Q: How can a small protein grip a site where aromatic side chains and exposed strand backbone lie among charged residues? The target is a DUF2057 domain-containing protein from Ferrimonas, and the binder is a 90-residue minibinder.

Target sequence: MEKHLMKALISATLLSLLSALANAATLELPSSMWVNRVNGEAVPSYRSTLSLENGLQILELRYAELLKPNAEDHEFVSSEPLYLSFRASEDQVYRLKLPDLRSDAEVRQFARQPTISLRSDTGAVEHTLLTQSQLMAVLARSSLTF

Starting binder: NDAEIYEDLLELLARAGVSRIRPEALRELVERVREAVEGGAPIDRELVEELIRRYEEESGITFEPEGFEELAEGMIYYMEEMQERLRRAQ

Computed backbone of the complex, before any changes:
């Protein structure tokens, strides 16, 4: 167990050093979202800030919100996997924000098709966000047009 | 503290795709997680799977295999990190 942790820590440290040499970008996430993959590679799914390389970034995200209808039962309302793409520039801090949701009904509706804003210090950032269902539909359409 | 562990376990459950939460059973899981971490024994897969199975029994929730696996992986990582933080604090 500890040897696997040591290898993981060494790998993460080495990756951080490579990112520093390449002047990494930073992405900040709201508490209701997390990233599972960056450019196809799994990342530790835990925290609100990621280092990203320059260039096109493709992230797999998820949204979830805890609803508390009563003291005995709480419910997570979750989205499908989401696929965010945007072009990151070194030394920029990107902030992903969600709209204000003011009721359980708004949370449930939002989770079916989340929307985001993405901003940096220089303003709004062009991006694409697709649900897994939307991505699969795009891929299926592309396959049919061979 | 237990409140922090509770919130952290909620996040792990969300990532595992769990939709229903039984707060009473989750509080019992918090206590067992805290005791395991504070006990200092290595956090291994067998320990974590037993913790999850007890939560299933007490909550009446049965995880799908993929969700069980994801939760187990997340809990191992989380509890090892907690244990490391406790060692550094000493």
């Amino acid at each position: 167990m500890e040897k696997h942790l040591m290898k993981a820590l060494i790998s993460a440290t080495l990756l951080s050093l490579l990112s520093a040499l390449a002047n990494a970008a930073t992405l900040e996430l709201p508490s209701s979202m997390w990233v599972n993959r960056v450019n196809g590679e799994a990342v530790p799914s835990y925290r609100s800030t990621l280092s990203l390389e320059n260039g096109l970034q493709i992230l797999e995200l998820r949204y979830a919100e805890l609803l508390k209808p009563n003291a005995e039962d709480h419910e997570f309302v979750s989205s499908e996997p989401l696929y965010l793409s945007f072009r990151a520039s070194e030394d920029q801090v990107y902030r992903l924000k969600l709209p204000d949701l003011r009721s359980d009904a708004e949370v449930r509706q939002f989770a079916r098709q989340p929307t985001i804003s993405l901003r940096s210090d220089t303003g709004a950032v062009e991006h694409t966000l697709l649900t897994q269902s939307q991505l699969m539909a795009v891929l299926a359409r592309s396959s049919l047009t061979f | 503290n237990d409140a922090e562990i509770y919130e952290d376990l909620l996040e792990l459950l969300a990532r595992a795709g769990v939709s229903r939460i039984r707060p009473e059973a989750l509080r019992e899981l918090v206590e067992r997680v805290r005791e395991a971490v504070e006990g200092g024994a290595p956090i291994d897969r067998e320990l974590v799977e037993e913790l999850i199975r007890r939560y299933e029994e007490e909550s009446g929730i049965t995880f799908e295999p993929e969700g069980f696996e994801e939760l187990a992986e997340g809990m191992i990582y989380y509890m090892e990190e907690m244990q490391e933080r406790l060692r550094r604090a000493q």

A: It has to cover nonpolar surface while giving buried polar groups partners to replace water. All structures and effects here are computed predictions, with no experimental confirmation.

Q: With the starting binder as the baseline, what does R15→M + R20→E + P23→E do?

A: Binder R15 lies against target W34, S45 and Y46, R20 forms a salt bridge with target D73, and P23 touches target E72 and H74. The predicted effect is strongly negative, with no reliable binding mode. The glutamates may repel target E72 and D73, though no change is isolated.

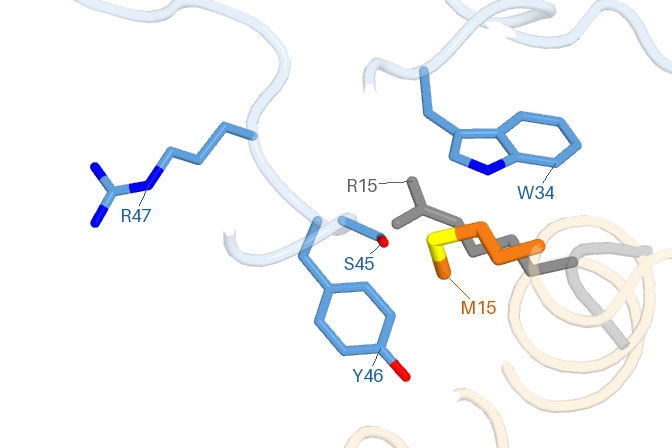
R15→M beside target W34, S45 and Y46, with the old side chain gray, the new one orange and target residues blue. Only one of the repeated predictions is pictured each time, with dashes for its possible hydrogen bonds; only those that persist from model to model count as bonds in the text.

Q: What about R15→E + S19→V + Y77→V?

A: R15, in helix 1, hydrogen-bonds to the backbone of target S45, loop residue S19 pairs backbones with target F76, and Y77, in helix 4, rests on target Y46. This trial has a large negative predicted effect. The binder's placement becomes uncertain, so the cause is unresolved.

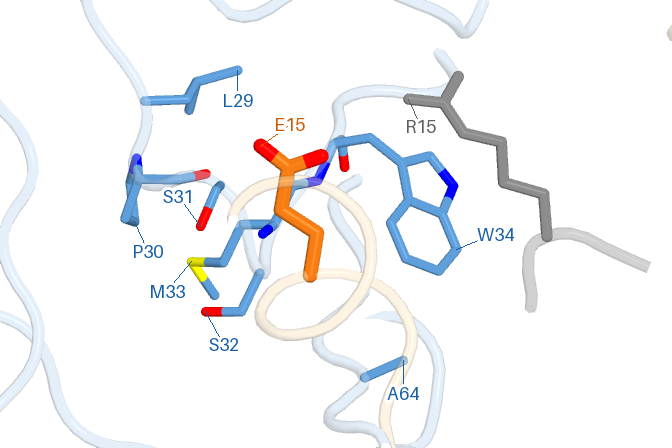
R15→E laid onto the earlier pose, near target S32, M33 and W34.

Q: And R20→Q alone?

A: R20, on the binder's strand, pairs with target D73. The predicted effect is sharply negative, leaving no dependable complex. Glutamine is polar but neutral, so lost charge attraction is a likely cause.

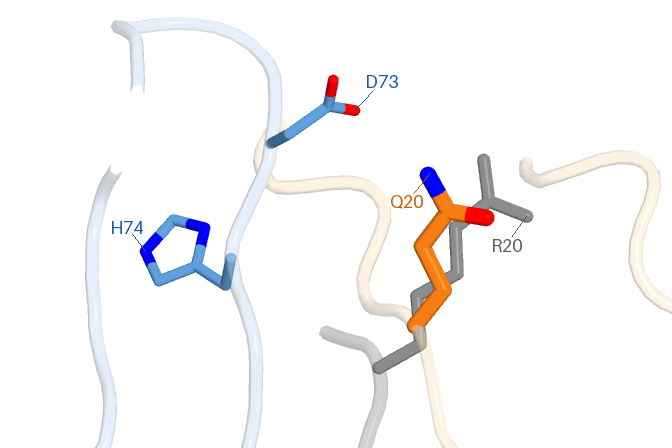
R20→Q near target D73 and H74.

Q: How does Y6→L + R15→M + R45→S fare?

A: Binder Y6 grazes target H74, R15 meets target W34, S45 and Y46, and R45, in helix 3, has no lasting contact. The predicted effect is strongly negative, with no settled pose. Methionine cannot reproduce arginine's side-chain hydrogen bond, which may contribute.

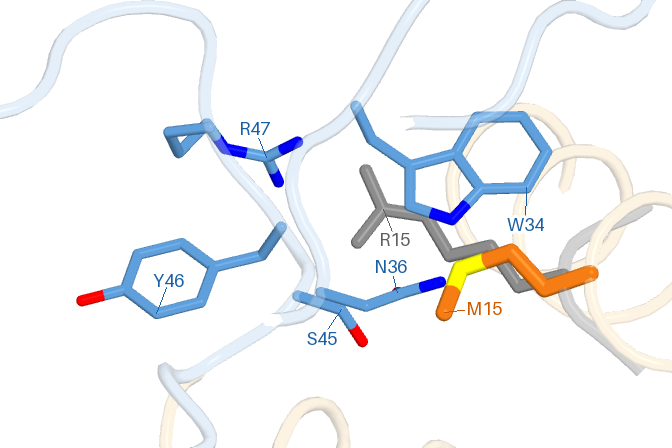
R15→M laid onto the earlier pose, near target W34, S45 and Y46.

Q: What does S19→T do?

A: S19 bonds to target F76 through its backbone. A large negative effect is predicted, and the binder cannot be placed reliably. Threonine offers the same backbone groups, so the contacts do not explain this.

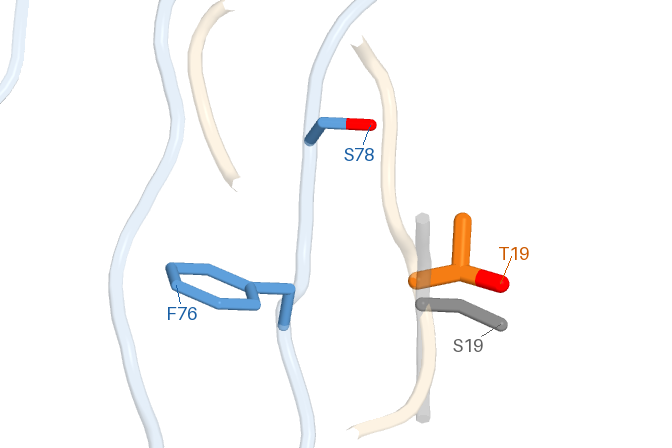
S19→T near target F76 and S78.

Q: And R15→P?

A: R15 reaches from helix 1 to target W34, S45 and Y46. The predicted effect is heavily negative, without a trustworthy pose. Proline probably both forfeits those contacts and distorts the helix.

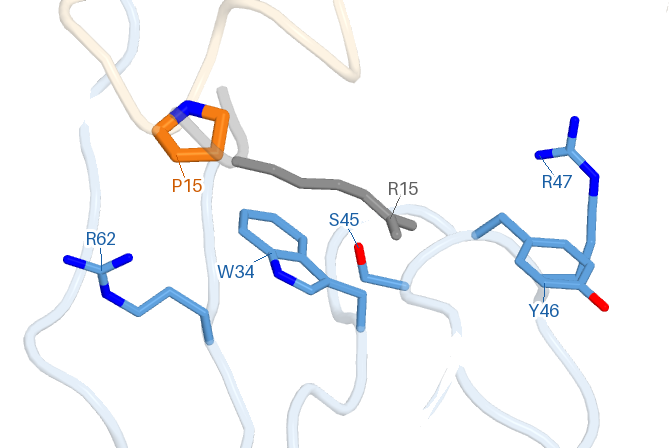
R15→P laid onto the earlier pose, near target W34, S45 and Y46.

Q: What about D44→L + I76→L?

A: Neither binder D44, in a loop, nor I76, in helix 4, touches the target consistently. The predicted effect is strongly negative. No clear binding mode remains, and the contacts offer no reason.

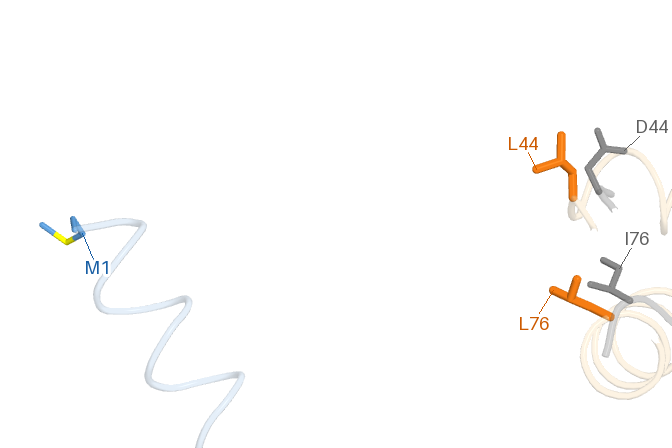
I76→L and D44→L, with target M1.

Q: How about I43→W + Y77→I?

A: Binder loop residue I43 has no stable contact, while Y77 leans on target Y46. The pair has a large negative predicted effect, and docking becomes uncertain. Lost aromatic packing or crowding by tryptophan could be responsible.

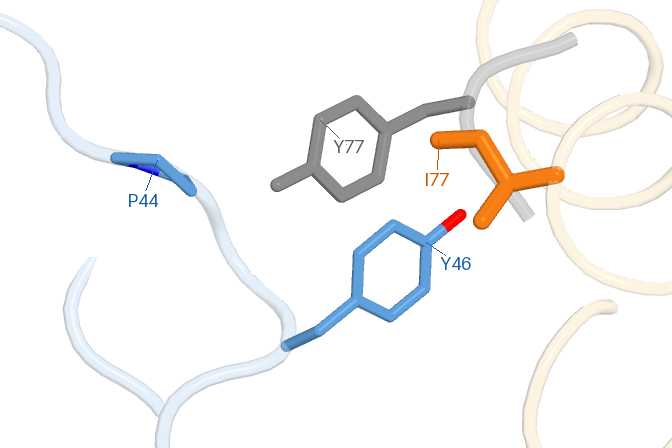
Y77→I near target P44 and Y46.

Q: And I43→L + I76→Y?

A: Neither isoleucine holds a steady target contact. The predicted effect is strongly negative, with no reliable pose and no explanation from the contacts.

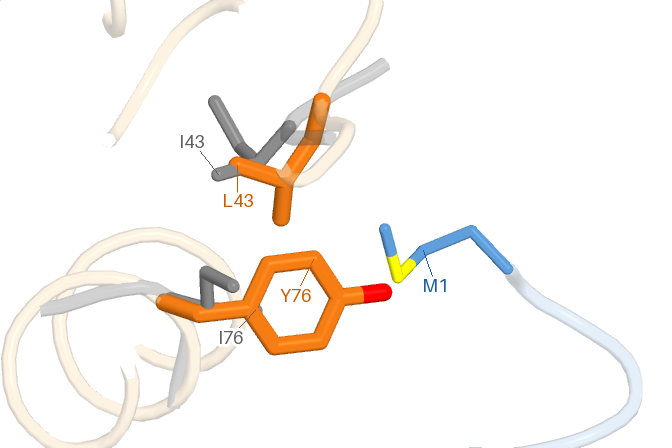
I76→Y and I43→L laid onto the earlier pose, with target M1.

Q: What does I76→E do?

A: I76 has no regular partner on the target. The predicted effect is positive, and this variant becomes the baseline. E76 has no such partner either, so direct contacts do not account for the gain.

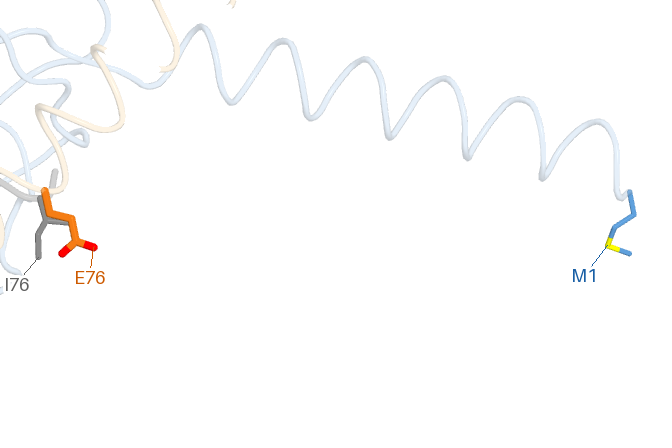
I76→E, with target M1.

Q: How does L10→P + A14→V + R22→I compare?

A: In helix 1, L10 touches target L66 and F76, and A14 touches target W34 and F76. Strand residue R22 pairs with target D73. The predicted effect is severely negative, leaving the placement unresolved. Proline may break the helix, though valine's bulk or the lost charge could also matter.

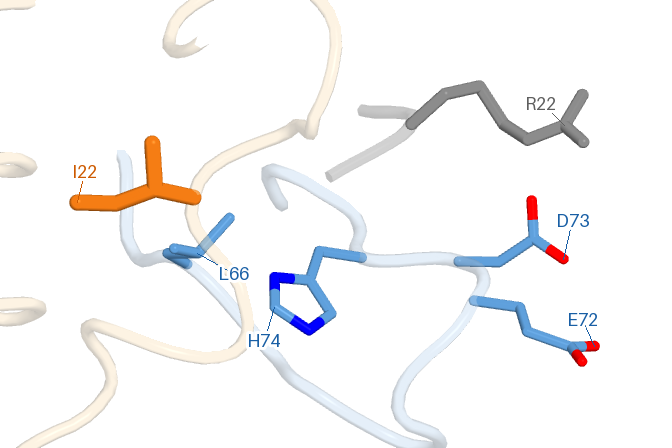
R22→I laid onto the earlier pose, near target E72, D73 and H74.

Q: What about L10→A + E11→Y + S19→T?

A: L10 covers target L66 and F76, E11 only brushes target Y46, and S19 pairs with target F76. A large positive effect is predicted, and all three changes enter the baseline.

Y11 lies against target S32, L66 and F76 and hydrogen-bonds to the L66 backbone. A10 still touches target F76, and T19 keeps the backbone bond. Binder Y6 gains packing and a hydrogen bond with target H74, and E7 a salt bridge with target K68, while L12 loses target Y46 and R22 loses target D73. Alanine may make room for tyrosine to cover the nonpolar patch, but neither change is isolated. Since S19→T alone is unfavorable, its effect seems to depend on context.

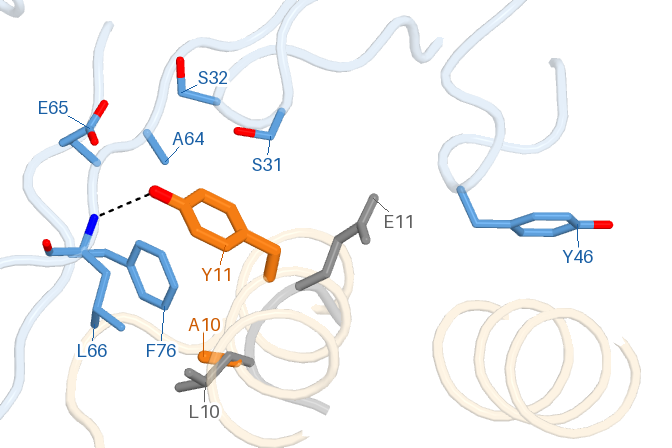
E11→Y and L10→A near target S32, L66 and F76.

Q: And R15→F + R20→S?

A: R15 now contacts target W34 and S45, and R20 pairs with target D73. The predicted effect is strongly negative, with no dependable complex. Losing a hydrogen bond and a salt bridge together is a plausible cause.

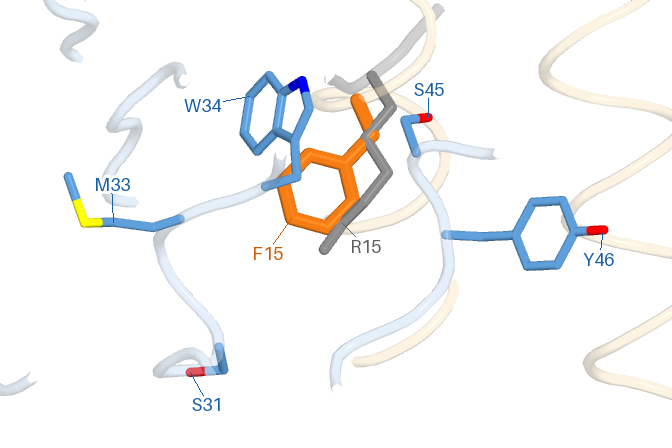
R15→F laid onto the earlier pose, near target W34, S45 and Y46.

Q: What does T19→W + I21→S do?

A: T19 pairs backbones with target F76. Strand residue I21 does so with target H74 and nestles against both rings. These changes have a large negative predicted effect. W19 touches target W34, F76 and S78, but S21 only skims target H74, and both backbone bonds vanish, as does R20's salt bridge. The new packing apparently cannot replace the strand pairing.

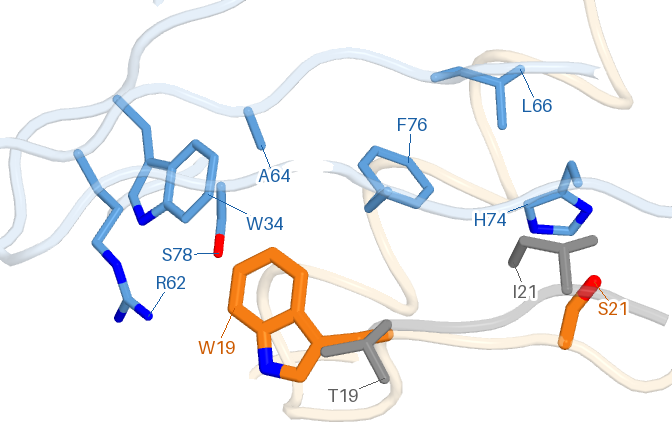
T19→W and I21→S near target W34, H74, F76 and S78.

Q: How about Y6→T + E7→N + Y77→L?

A: These binder residues engage target H74, K68 and Y46, respectively. The predicted effect is sharply negative, and no pose is convincing. Removing two rings and a charge probably weakens several contacts at once.

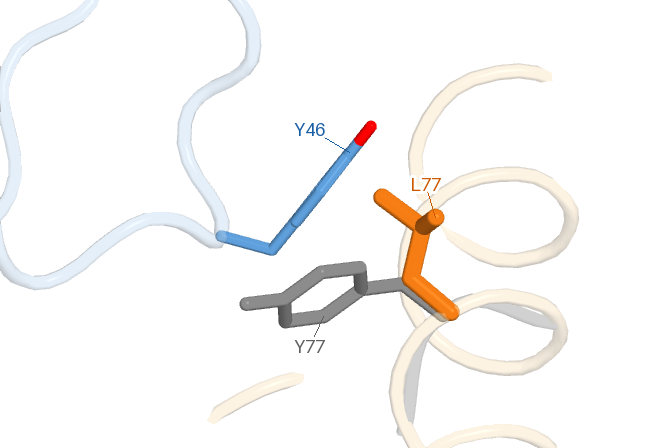
Y77→L laid onto the earlier pose, near target Y46.

Q: And R20→Y?

A: R20 makes its salt bridge with target D73. Here the predicted effect is negative. Y20 hydrogen-bonds to target D73 and lies against it and target E75, but a neutral ring seems a poorer match for these acids than arginine.

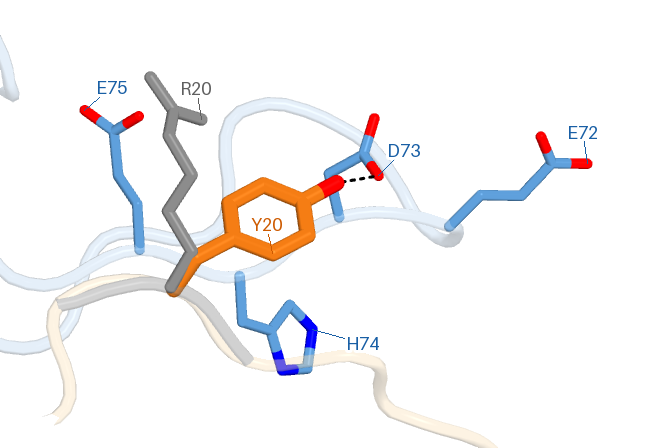
R20→Y near target D73 and E75.

Q: What about A3→E + P23→V?

A: A3, in helix 1, has no lasting contact, and P23, in helix 2, touches target E72 and H74. The predicted effect is positive, and both changes join the baseline. E3 forms a salt bridge with target K68. V23 lies along target A71 through H74 and adds a backbone bond with target E72. Valine has the amide hydrogen that proline lacks, which may extend the strand pairing, though either change could supply the gain.

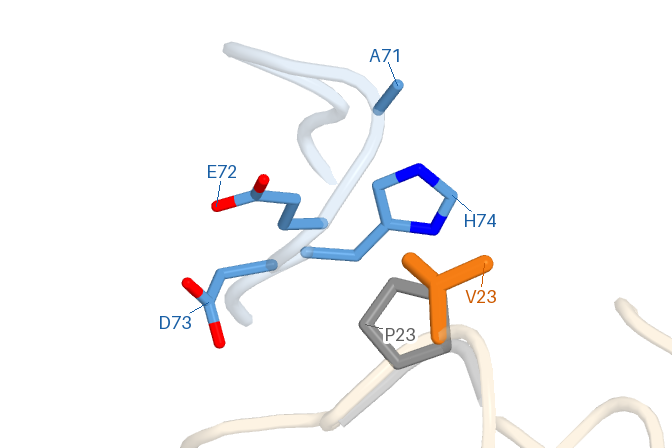
P23→V near target A71, E72, D73 and H74.

Q: How does E7→L + E73→D fare?

A: Binder E7 pairs with target K68, and binder E73, in helix 4, grazes target Y46. The predicted effect is about neutral, so the baseline stays. L7 takes up packing on target L66, Y11 shifts from there to target A64, and binder D73 remains peripheral. Nonpolar contact may offset the lost salt bridge.

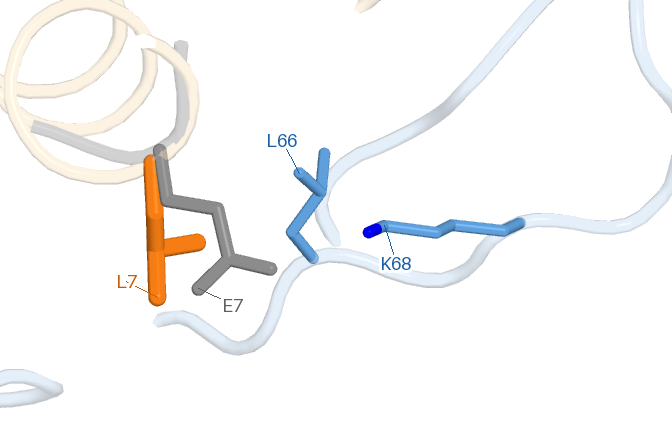
E7→L near target L66 and K68.

Q: Which design ranks highest, and what does this target want?

A: The best carries A3→E + L10→A + E11→Y + S19→T + P23→V + I76→E. Its interface is confidently predicted and ranks far above the starting one.

Final binder: NDEEIYEDLAYLLARAGVTRIRVEALRELVERVREAVEGGAPIDRELVEELIRRYEEESGITFEPEGFEELAEGMEYYMEEMQERLRRAQ

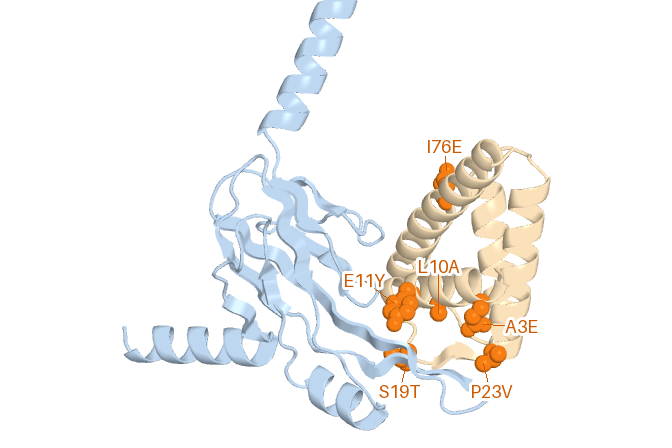
The final complex, with the target pale blue, the binder pale orange and side chains that differ from the start as orange spheres.

The predictions favor backbone pairing from binder positions 19, 21 and 23 to target F76, H74 and E72, with branched nonpolar side chains at 21 and 23. On helix 1, they favor small residues at 10 and 14 over target F76, tyrosines at 6 and 11 against target H74 and L66, and arginine at 15 for target W34 and S45. Acidic side chains suit target K68, though leucine is tolerated at 7 with E3 present. On helix 4, the preference is for tyrosine at 77 against target Y46 and, for unclear reasons, glutamate at 76.

Arginine at binder position 20 outranks every replacement tried, although its salt bridge is not among the final model's contacts. The predictions argue against removing that charge, placing proline within helix 1, or trading backbone pairing for bulky side-chain contact.